The target is a DUF2513 domain-containing protein from Paracoccus aminophilus.

Target sequence: MKLDMELVRDILLWIEENQVTPRAEIDDIPIAGKTDVEIGYHVALLCQAGFLDASLEEVTGTDGEDYLIYTVRTIWMTGHDLLDNLRSKSALDEAVALAASAGKGGLISVYKALQDSAVAAMIAYAAARIRGT

Starting antibody Fv, with heavy (HC) and light (LC) chains each numbered sequentially: VH: QVQLVESGAEVKKPGSSVKVSCKASGGTFSSNVLSWVRQAPGQGPEWMGGIHLTYKAAKYAPKFQGRVTITADDFAGTVYMELSSLRSEDTAMYYCAKRESPVIYYGIAVWGKGTTVTVSS VL: QSVLTQPPSVSAAPGQKVTISCSGSSSNKGISYVSWYQQLPGTAPKLLIYDDDERPSGIPDRFSGSKSGTSATLGITGLQTGDEADYYCGTVLPSPLGAWVFGGGTKLTVL

Predicted starting complex, target first:
């Protein structure tokens, strides 16, 4: 299953909006147009990469298919940073392009590339303000 | 608030099976997981298993593995627990039970009224 | 016995405080996600405390939970005769399907 950076952003946005108390546990993340299998896979990637704190369990349905069920406790500080980098349309478009070229471990690589781009943009903005623009 | 109601009390002979049903008031469980818990007289509660209602995937306590089957029927709005090869020590109160996700996750917030299964010759 | 150990009984007079302990058998990991239940005679268990120390809506604050290492404690202040019941601790692995584990129970007698 391919890394979908729009789904990564939408999962993180949904958790941010729906975690109404610090101890709430999220076990269902409905994202329009995405299957439960796709959503579960990306929750697992986010956990493996250190962006989410969640419990994961693989189950087999009566249809014989394997599903990943989850309980999300919180978004880690790195997960909030990833989400903040993905809020802009240009950064999201960059993330999508990077994911198209990355392998299975690509989420961490995309995150690092987004961090480098954000730092470069911040430096350019600060330099512009110093020059009196 | 969801209320859970089990089927009526049963008296069974050793070696037979029992199938207990559970329904939610209002027709929906409002949960992804439903559990079955029993309590023998004078003892603490004992988790038997649970089912994920979307995938119909069940997990059982090792003690009951091979004797218990938990199923769900979305059309009937009902969850079932079937316990086979009954023995006298299976005499207990049987509850269906659930969390109130997402807030009350690490506790069983909703218990059915319970139903008695008595196993005697 | 369950893997969660509770004293079989405790007692105190009305208006007093009582504590009920719950101990896990794991030697190098504390118990986590502790819940407490009250069971009045002839009724289903009722959740008093979840996630170690949180109260559901409608549970008075004279019921409190705490946890230290491999042990958890239910505290009840301002005891009332209606508090006479069996009390159970419970725990769960951080797993969507369970499994749940319960203590053997503590009978609280209010004099």

Nothing here has been assayed; every structure and every effect on binding is a model's prediction.

Problem: HC Pro102 lies against the target's Glu25, their backbones hydrogen-bonded. LC Glu54 salt-bridges target Arg23, and LC Ser95 hydrogen-bonds to target Glu57. What do HC P102F, LC E54D and LC S95D together do to the strength of the complex?

Solution: They are predicted to weaken it greatly, leaving no reliable binding geometry. Losing proline's rigidity or placing an acid beside Glu57 could be responsible. The starting design remains the incumbent.

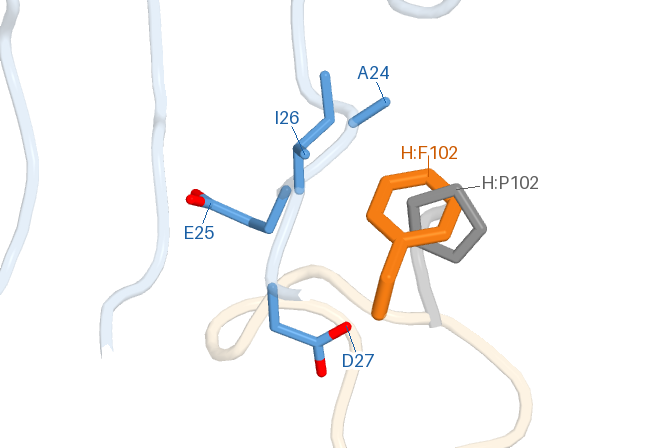
HC P102F overlaid on the earlier pose near target Glu25 and Asp27, with the old side chain gray, the new one orange and target residues blue. Each close-up shows one of several predicted models, with close polar atoms joined by dashes; the text goes by what most predictions agree on, which may be fewer bonds.

Problem: HC Thr54 grazes target Asp36, HC Val103 grazes Val20, Arg23 and Ala24, and HC Tyr106 hydrogen-bonds to Glu25. Does a candidate with HC T54K, V103S and Y106R lose affinity?

Solution: No, it gains predicted affinity and becomes the incumbent. HC Lys54 salt-bridges target Asp28 and Asp36, while HC Arg106 pairs with Glu25 and hydrogen-bonds to Arg23's backbone. HC Ser103 makes little contact, and the backbone bond to Glu25 passes from HC Pro102 to HC Ile104. Positive charges plausibly suit this acidic surface, though no substitution is isolated.

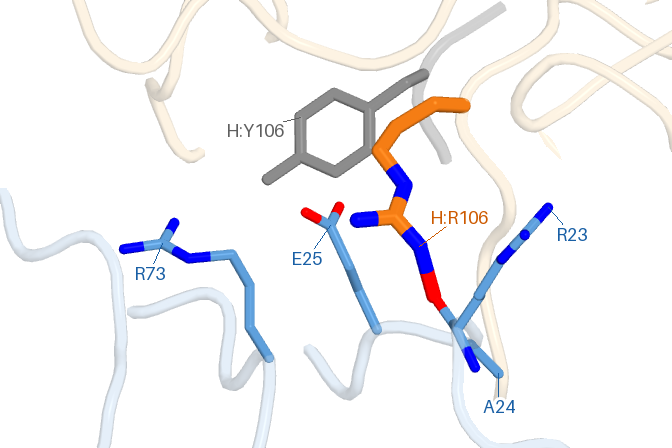
HC Y106R beside target Arg23, Ala24, Glu25 and Arg73.

Problem: HC Ser103 brushes target Asn18, Ala24 and Glu25, and LC Leu97 rests on Ile69. Is the candidate with HC S103I and LC L97F a stronger binder?

Solution: Yes, it is predicted to be stronger, and both substitutions carry forward. HC Ile103 reaches target Trp14 and Asn18, while LC Phe97 covers Glu57, Val59 and Ile69. Larger nonpolar side chains probably bury more surface, although their shares cannot be separated.

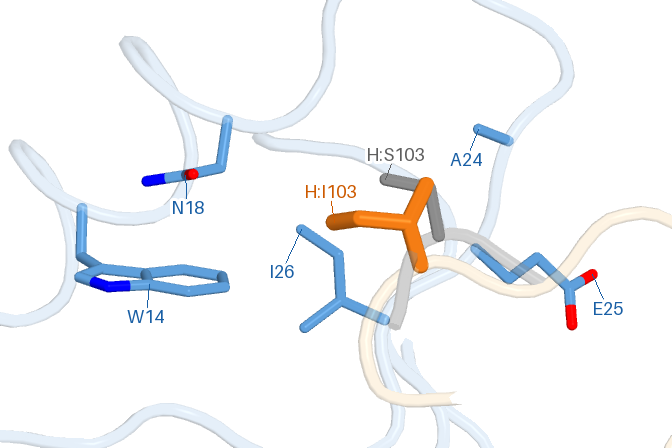
HC S103I near target Trp14, Asn18 and Glu25.

Problem: LC Asp53 salt-bridges target Arg23. Would you expect LC D53F to destabilise the complex?

Solution: No, predicted stability is about the same, so the incumbent stays. The ring lies against Arg23 and neighbouring LC Asp52 takes over the salt bridge, which may compensate.

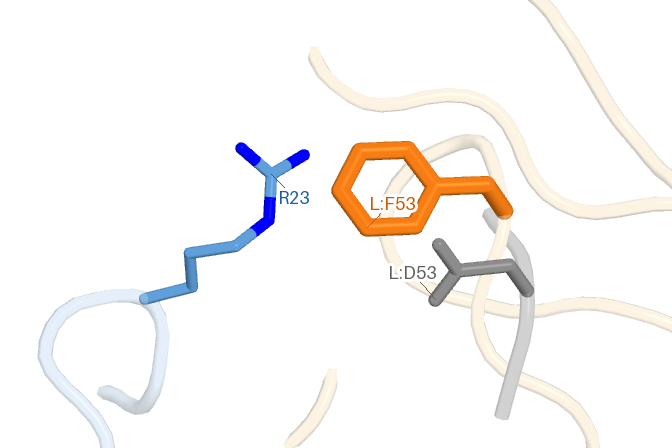
LC D53F beside target Arg23.

Problem: LC Tyr33 leans on target Arg23. Can I order LC Y33F without worrying about losing binding?

Solution: In the model, yes: binding holds steady, and the incumbent is kept. Phenylalanine makes the same contact, suggesting that the hydroxyl adds little.

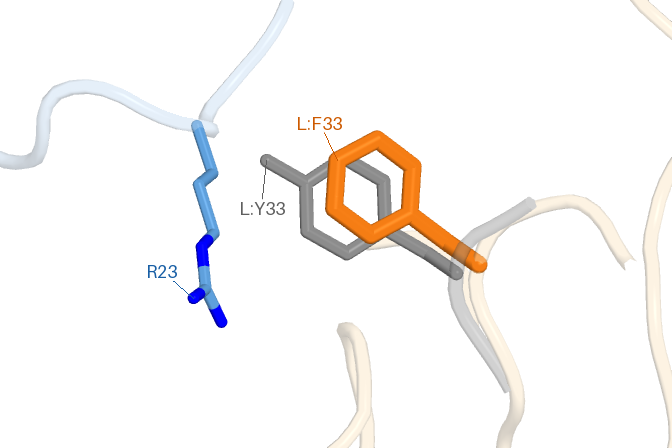
LC Y33F beside target Arg23.

Problem: LC Phe97 covers target Glu57, Val59 and Ile69. Is complex formation favoured or disfavoured by LC F97K?

Solution: It is predicted to be disfavoured, and phenylalanine stays. Lysine gives up those contacts for Thr71 and lies close to the target's positive Arg73. Lost nonpolar packing and charge repulsion probably both contribute.

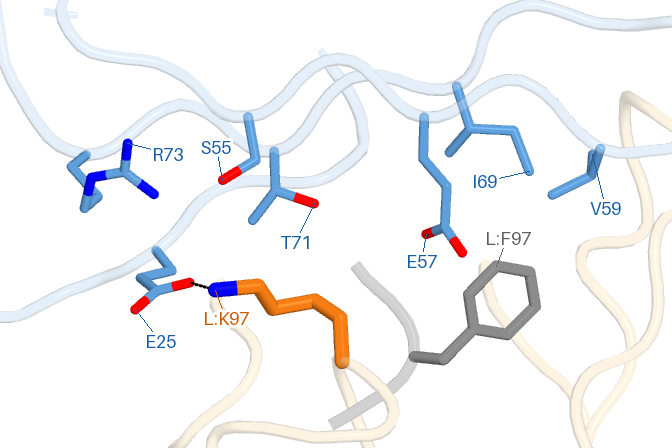
LC F97K among target Glu57, Val59, Ile69, Thr71 and Arg73.

Problem: HC Asn32 hydrogen-bonds to target Asp27, HC Ala57 touches Val59, and LC Asp53 pairs with Arg23. What do HC N32L, HC A57L and LC D53T do to the complex's strength?

Solution: They sharply weaken it in the prediction, with no dependable docked arrangement, and are dropped. Leucine cannot replace asparagine's side-chain hydrogen bond and may be too large at HC 57, but the cause is unresolved.

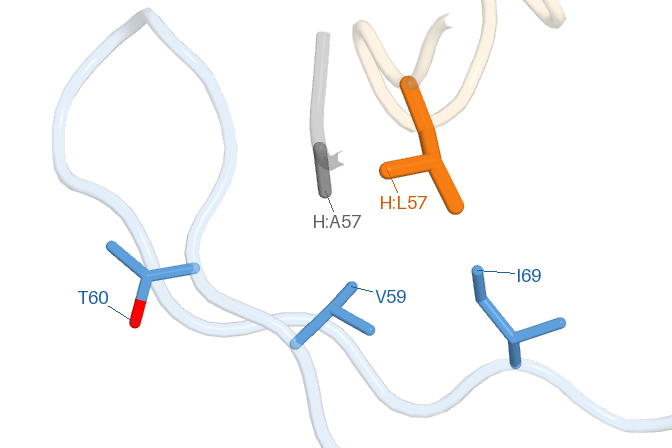
HC A57L near target Val59, Thr60 and Ile69.

Problem: HC Tyr55 lies against target Asp36, Tyr67 and Ile69, and HC Ala57 against Val59. Does the candidate with HC Y55D and A57L lose affinity?

Solution: Yes, predicted affinity falls steeply, and the incumbent stands. The model cannot place this candidate confidently. Aspartate removes a ring from a largely nonpolar patch and could repel Asp36, though the leucine may also contribute.

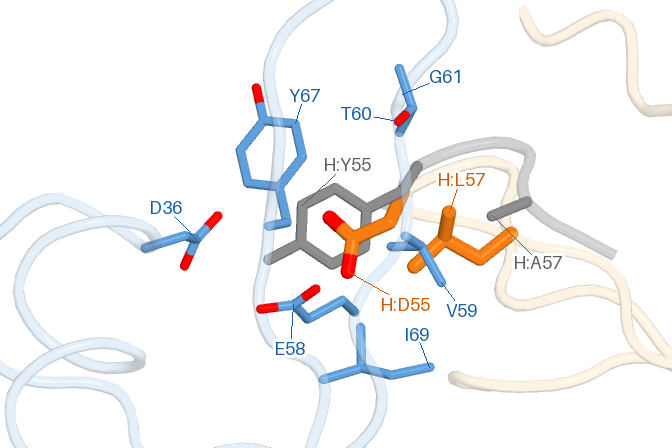
HC Y55D and A57L overlaid on the earlier pose near target Asp36, Val59, Tyr67 and Ile69.

Problem: HC Ile104 bonds backbone to backbone with target Glu25 and nestles against Glu25 and Asp27, while LC Asp53 salt-bridges Arg23. Is the candidate with HC I104K and LC D53Y a stronger binder?

Solution: No, it is predicted to be weaker and is set aside. HC Lys104 keeps the backbone bond and reaches Thr71, and LC Tyr53 hydrogen-bonds to Arg23. However, HC Arg99 loses its salt bridge to target Asp27. Since LC 53 tolerated a ring earlier, the lysine is the likelier cause, perhaps through crowding.

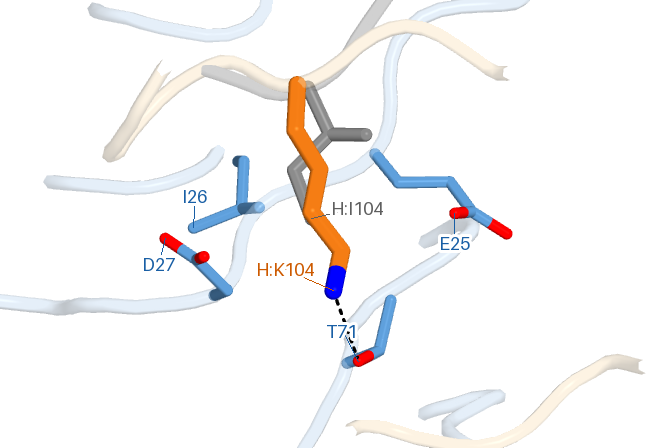
HC I104K near target Glu25, Asp27 and Thr71.

Problem: HC Tyr55 contacts target Asp36, Tyr67 and Ile69. LC Asp53 pairs with Arg23, which LC Glu54 only skims. Would you expect HC Y55N, LC D53Q and LC E54Q to destabilise the complex?

Solution: Yes, the model finds it less stable, so the incumbent remains. HC Asn55 keeps Tyr67 and bonds backbone to backbone with Thr62, but loses Asp36 and Ile69. Both glutamines hardly reach Arg23, though LC Asp52 pairs with it. The missing ring is a plausible, unisolated cause.

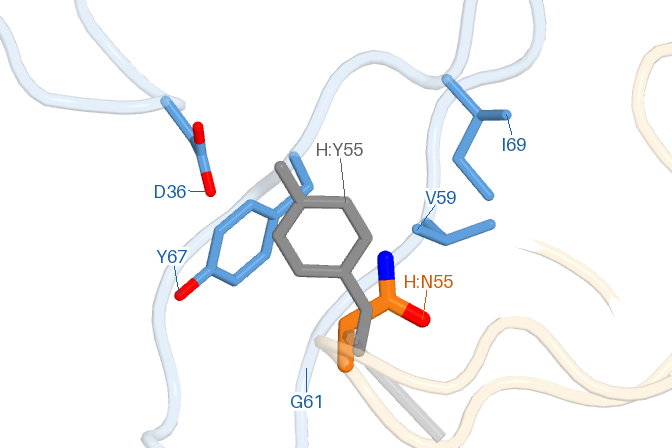
HC Y55N near target Asp36, Tyr67 and Ile69.

Problem: HC Lys56 touches target Thr62, and HC Ser101 hydrogen-bonds to Asp27. HC Pro102 sits against Trp14 and Asp28 and binds Asp27's backbone. Can I order HC K56R, S101W and P102Y without worrying about losing binding?

Solution: No, predicted binding drops heavily, and none is kept. HC Arg56 forms backbone bonds with Thr62, and HC Tyr102 keeps proline's contacts while adding Pro30. Yet target Asp27 loses its bonds to HC 32, 99 and 101. Two bulky rings may disrupt that polar network.

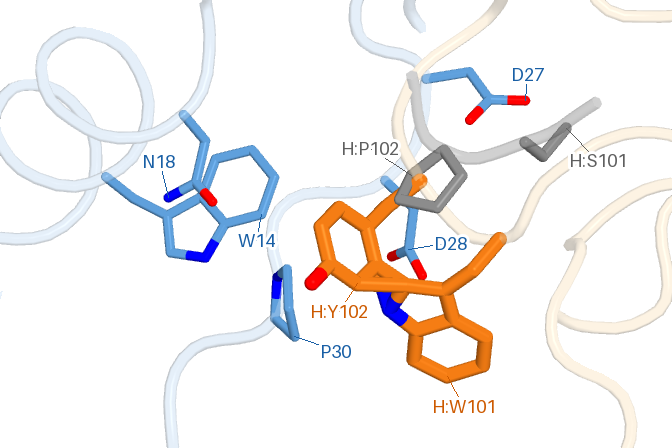
HC P102Y and S101W near target Trp14, Asp27, Asp28 and Pro30.

Problem: HC Tyr55 rests on target Asp36, Tyr67 and Ile69, and LC Tyr33 on Arg23. Is complex formation favoured or disfavoured by HC Y55D with LC Y33K?

Solution: It is strongly disfavoured in the prediction, which yields no trustworthy arrangement, so the incumbent holds. Each substitution trades a ring for a charge that could be repelled, aspartate by Asp36 and lysine by Arg23.

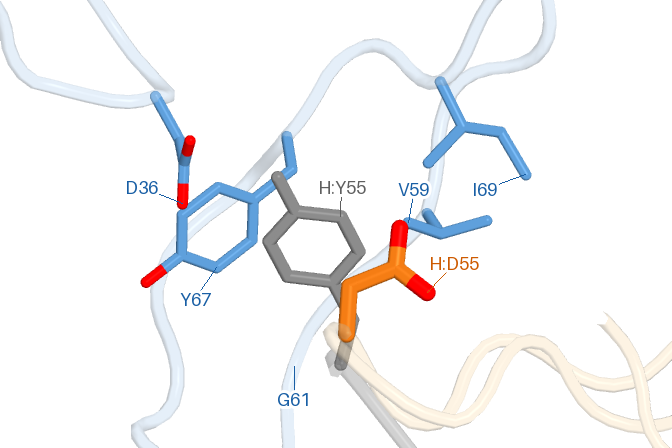
HC Y55D overlaid on the earlier pose near target Asp36, Tyr67 and Ile69.

Problem: HC Ile104 lies against target Glu25 and Asp27 and shares a backbone hydrogen bond with Glu25. What does HC I104G do to the strength of the complex?

Solution: It is predicted to strengthen it, making this candidate the incumbent. Glycine keeps the backbone bond, and HC Arg99 switches its salt bridge from Asp27 to Glu25. This position seems to work through its backbone, and removing the side chain may give the loop room to settle.

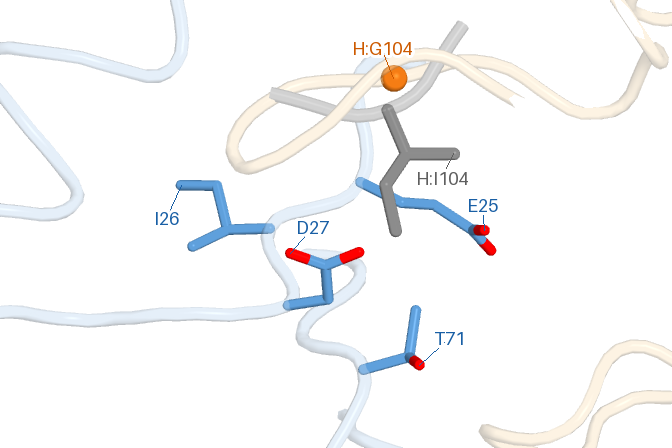
HC I104G near target Glu25, Ile26 and Asp27.

Problem: LC Pro94 hydrogen-bonds through its backbone to target Ser55. Does the LC P94E candidate lose affinity?

Solution: No, predicted affinity is preserved, and the incumbent stays. Glutamate only skims Ser55 and Arg73, forming no salt bridge. A new backbone bond between HC Tyr55 and target Thr62 may offset the lost one.

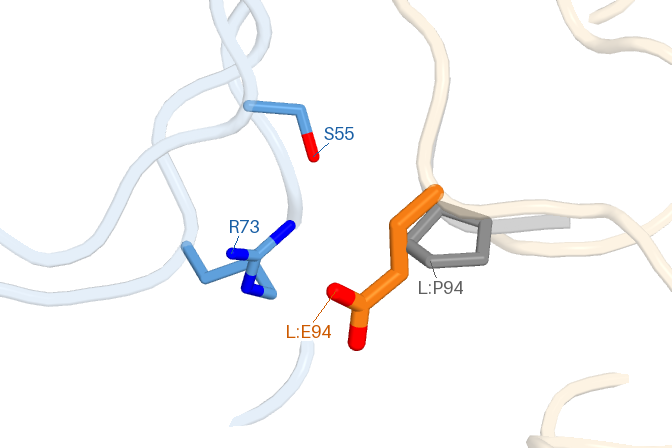
LC P94E near target Ser55 and Arg73.

Problem: HC Tyr55 now hydrogen-bonds to target Asp36 and spans Val59, Tyr67 and Ile69. Is HC Y55N alone a stronger binder?

Solution: No, it is predicted to be far weaker, and tyrosine stays. Asparagine retains only Tyr67, and a backbone bond to Thr62 does not compensate. This single substitution suggests that tyrosine is an anchor, its ring covering nonpolar surface while its hydroxyl reaches the acid.

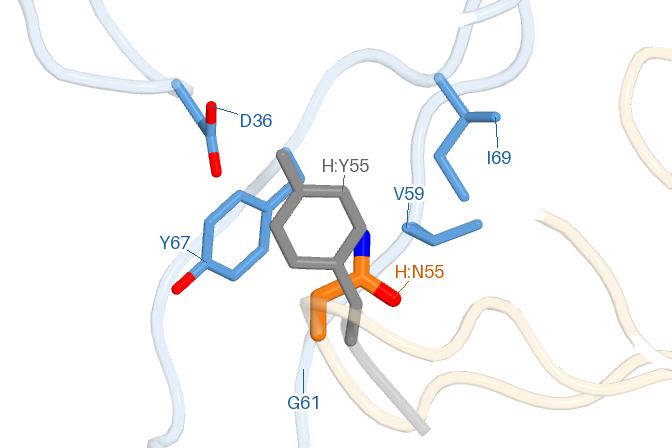
HC Y55N among target Asp36, Val59, Tyr67 and Ile69.

Problem: HC Ser31 grazes target Asp27 and Asp28, and LC Glu54 grazes Arg23. Would you expect HC S31T with LC E54Y to destabilise the complex?

Solution: No, modelled stability hardly changes, and the incumbent is retained. HC Thr31 has no persistent target contact, while LC Tyr54 settles against Arg23. Both positions appear peripheral.

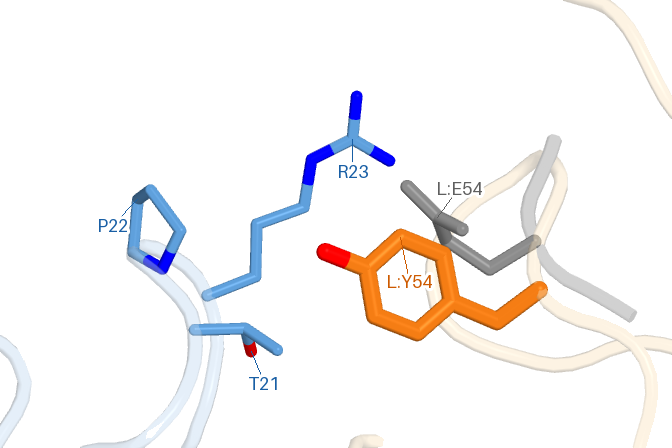
LC E54Y near target Thr21, Pro22 and Arg23.

Problem: HC Glu100 makes only glancing contact with target Asp27. Can I order HC E100W without worrying about losing binding?

Solution: No, predicted binding drops, so glutamate stays. Tryptophan also scarcely reaches Asp27, and HC Ile103 even gains contact with target Trp14 and Ile26. The contacts do not explain the loss.

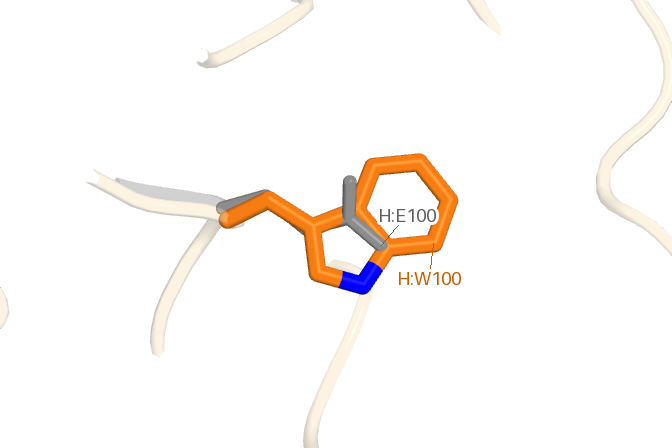
HC E100W, with no target residue close enough to be drawn.

The best design overall carries HC T54K, V103I (by way of serine), I104G and Y106R, plus LC L97F. It is predicted to bind far better than the start, with moderate confidence in the modelled interface.

Final sequence: VH: QVQLVESGAEVKKPGSSVKVSCKASGGTFSSNVLSWVRQAPGQGPEWMGGIHLKYKAAKYAPKFQGRVTITADDFAGTVYMELSSLRSEDTAMYYCAKRESPIGYRGIAVWGKGTTVTVSS VL: QSVLTQPPSVSAAPGQKVTISCSGSSSNKGISYVSWYQQLPGTAPKLLIYDDDERPSGIPDRFSGSKSGTSATLGITGLQTGDEADYYCGTVLPSPFGAWVFGGGTKLTVL

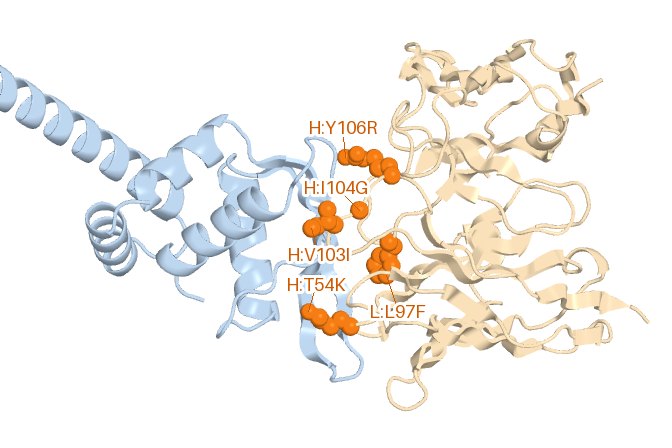
The whole final complex, with the target pale blue, the binder pale orange and side chains that differ from the start as orange spheres.

The predictions favour positive side chains facing the target's acids: lysine at HC 54 for Asp28 and Asp36, and arginines at HC 99 and 106 for Glu25. The strand surface around Val59, Tyr67 and Ile69 suits rings, above all HC Tyr55 and also LC Phe97, with small HC Ala57 alongside.

Along target Glu25 to Asp28, the favoured HC loop has Ser101 bonding to Asp27, Pro102 and Gly104 making backbone bonds, and nonpolar Ile103 reaching Asn18. Target Arg23 is more forgiving, accepting an acid or a ring at LC 53 and 54, and tyrosine or phenylalanine at LC 33.

The predictions argue against small polar residues at HC 55, lysine at LC 97 near target Arg73, and tryptophan at HC 100. On less direct evidence from combined substitutions, they also discourage rings at HC 101 and 102, lysine at HC 104 or LC 33, and leucine at HC 32 or 57.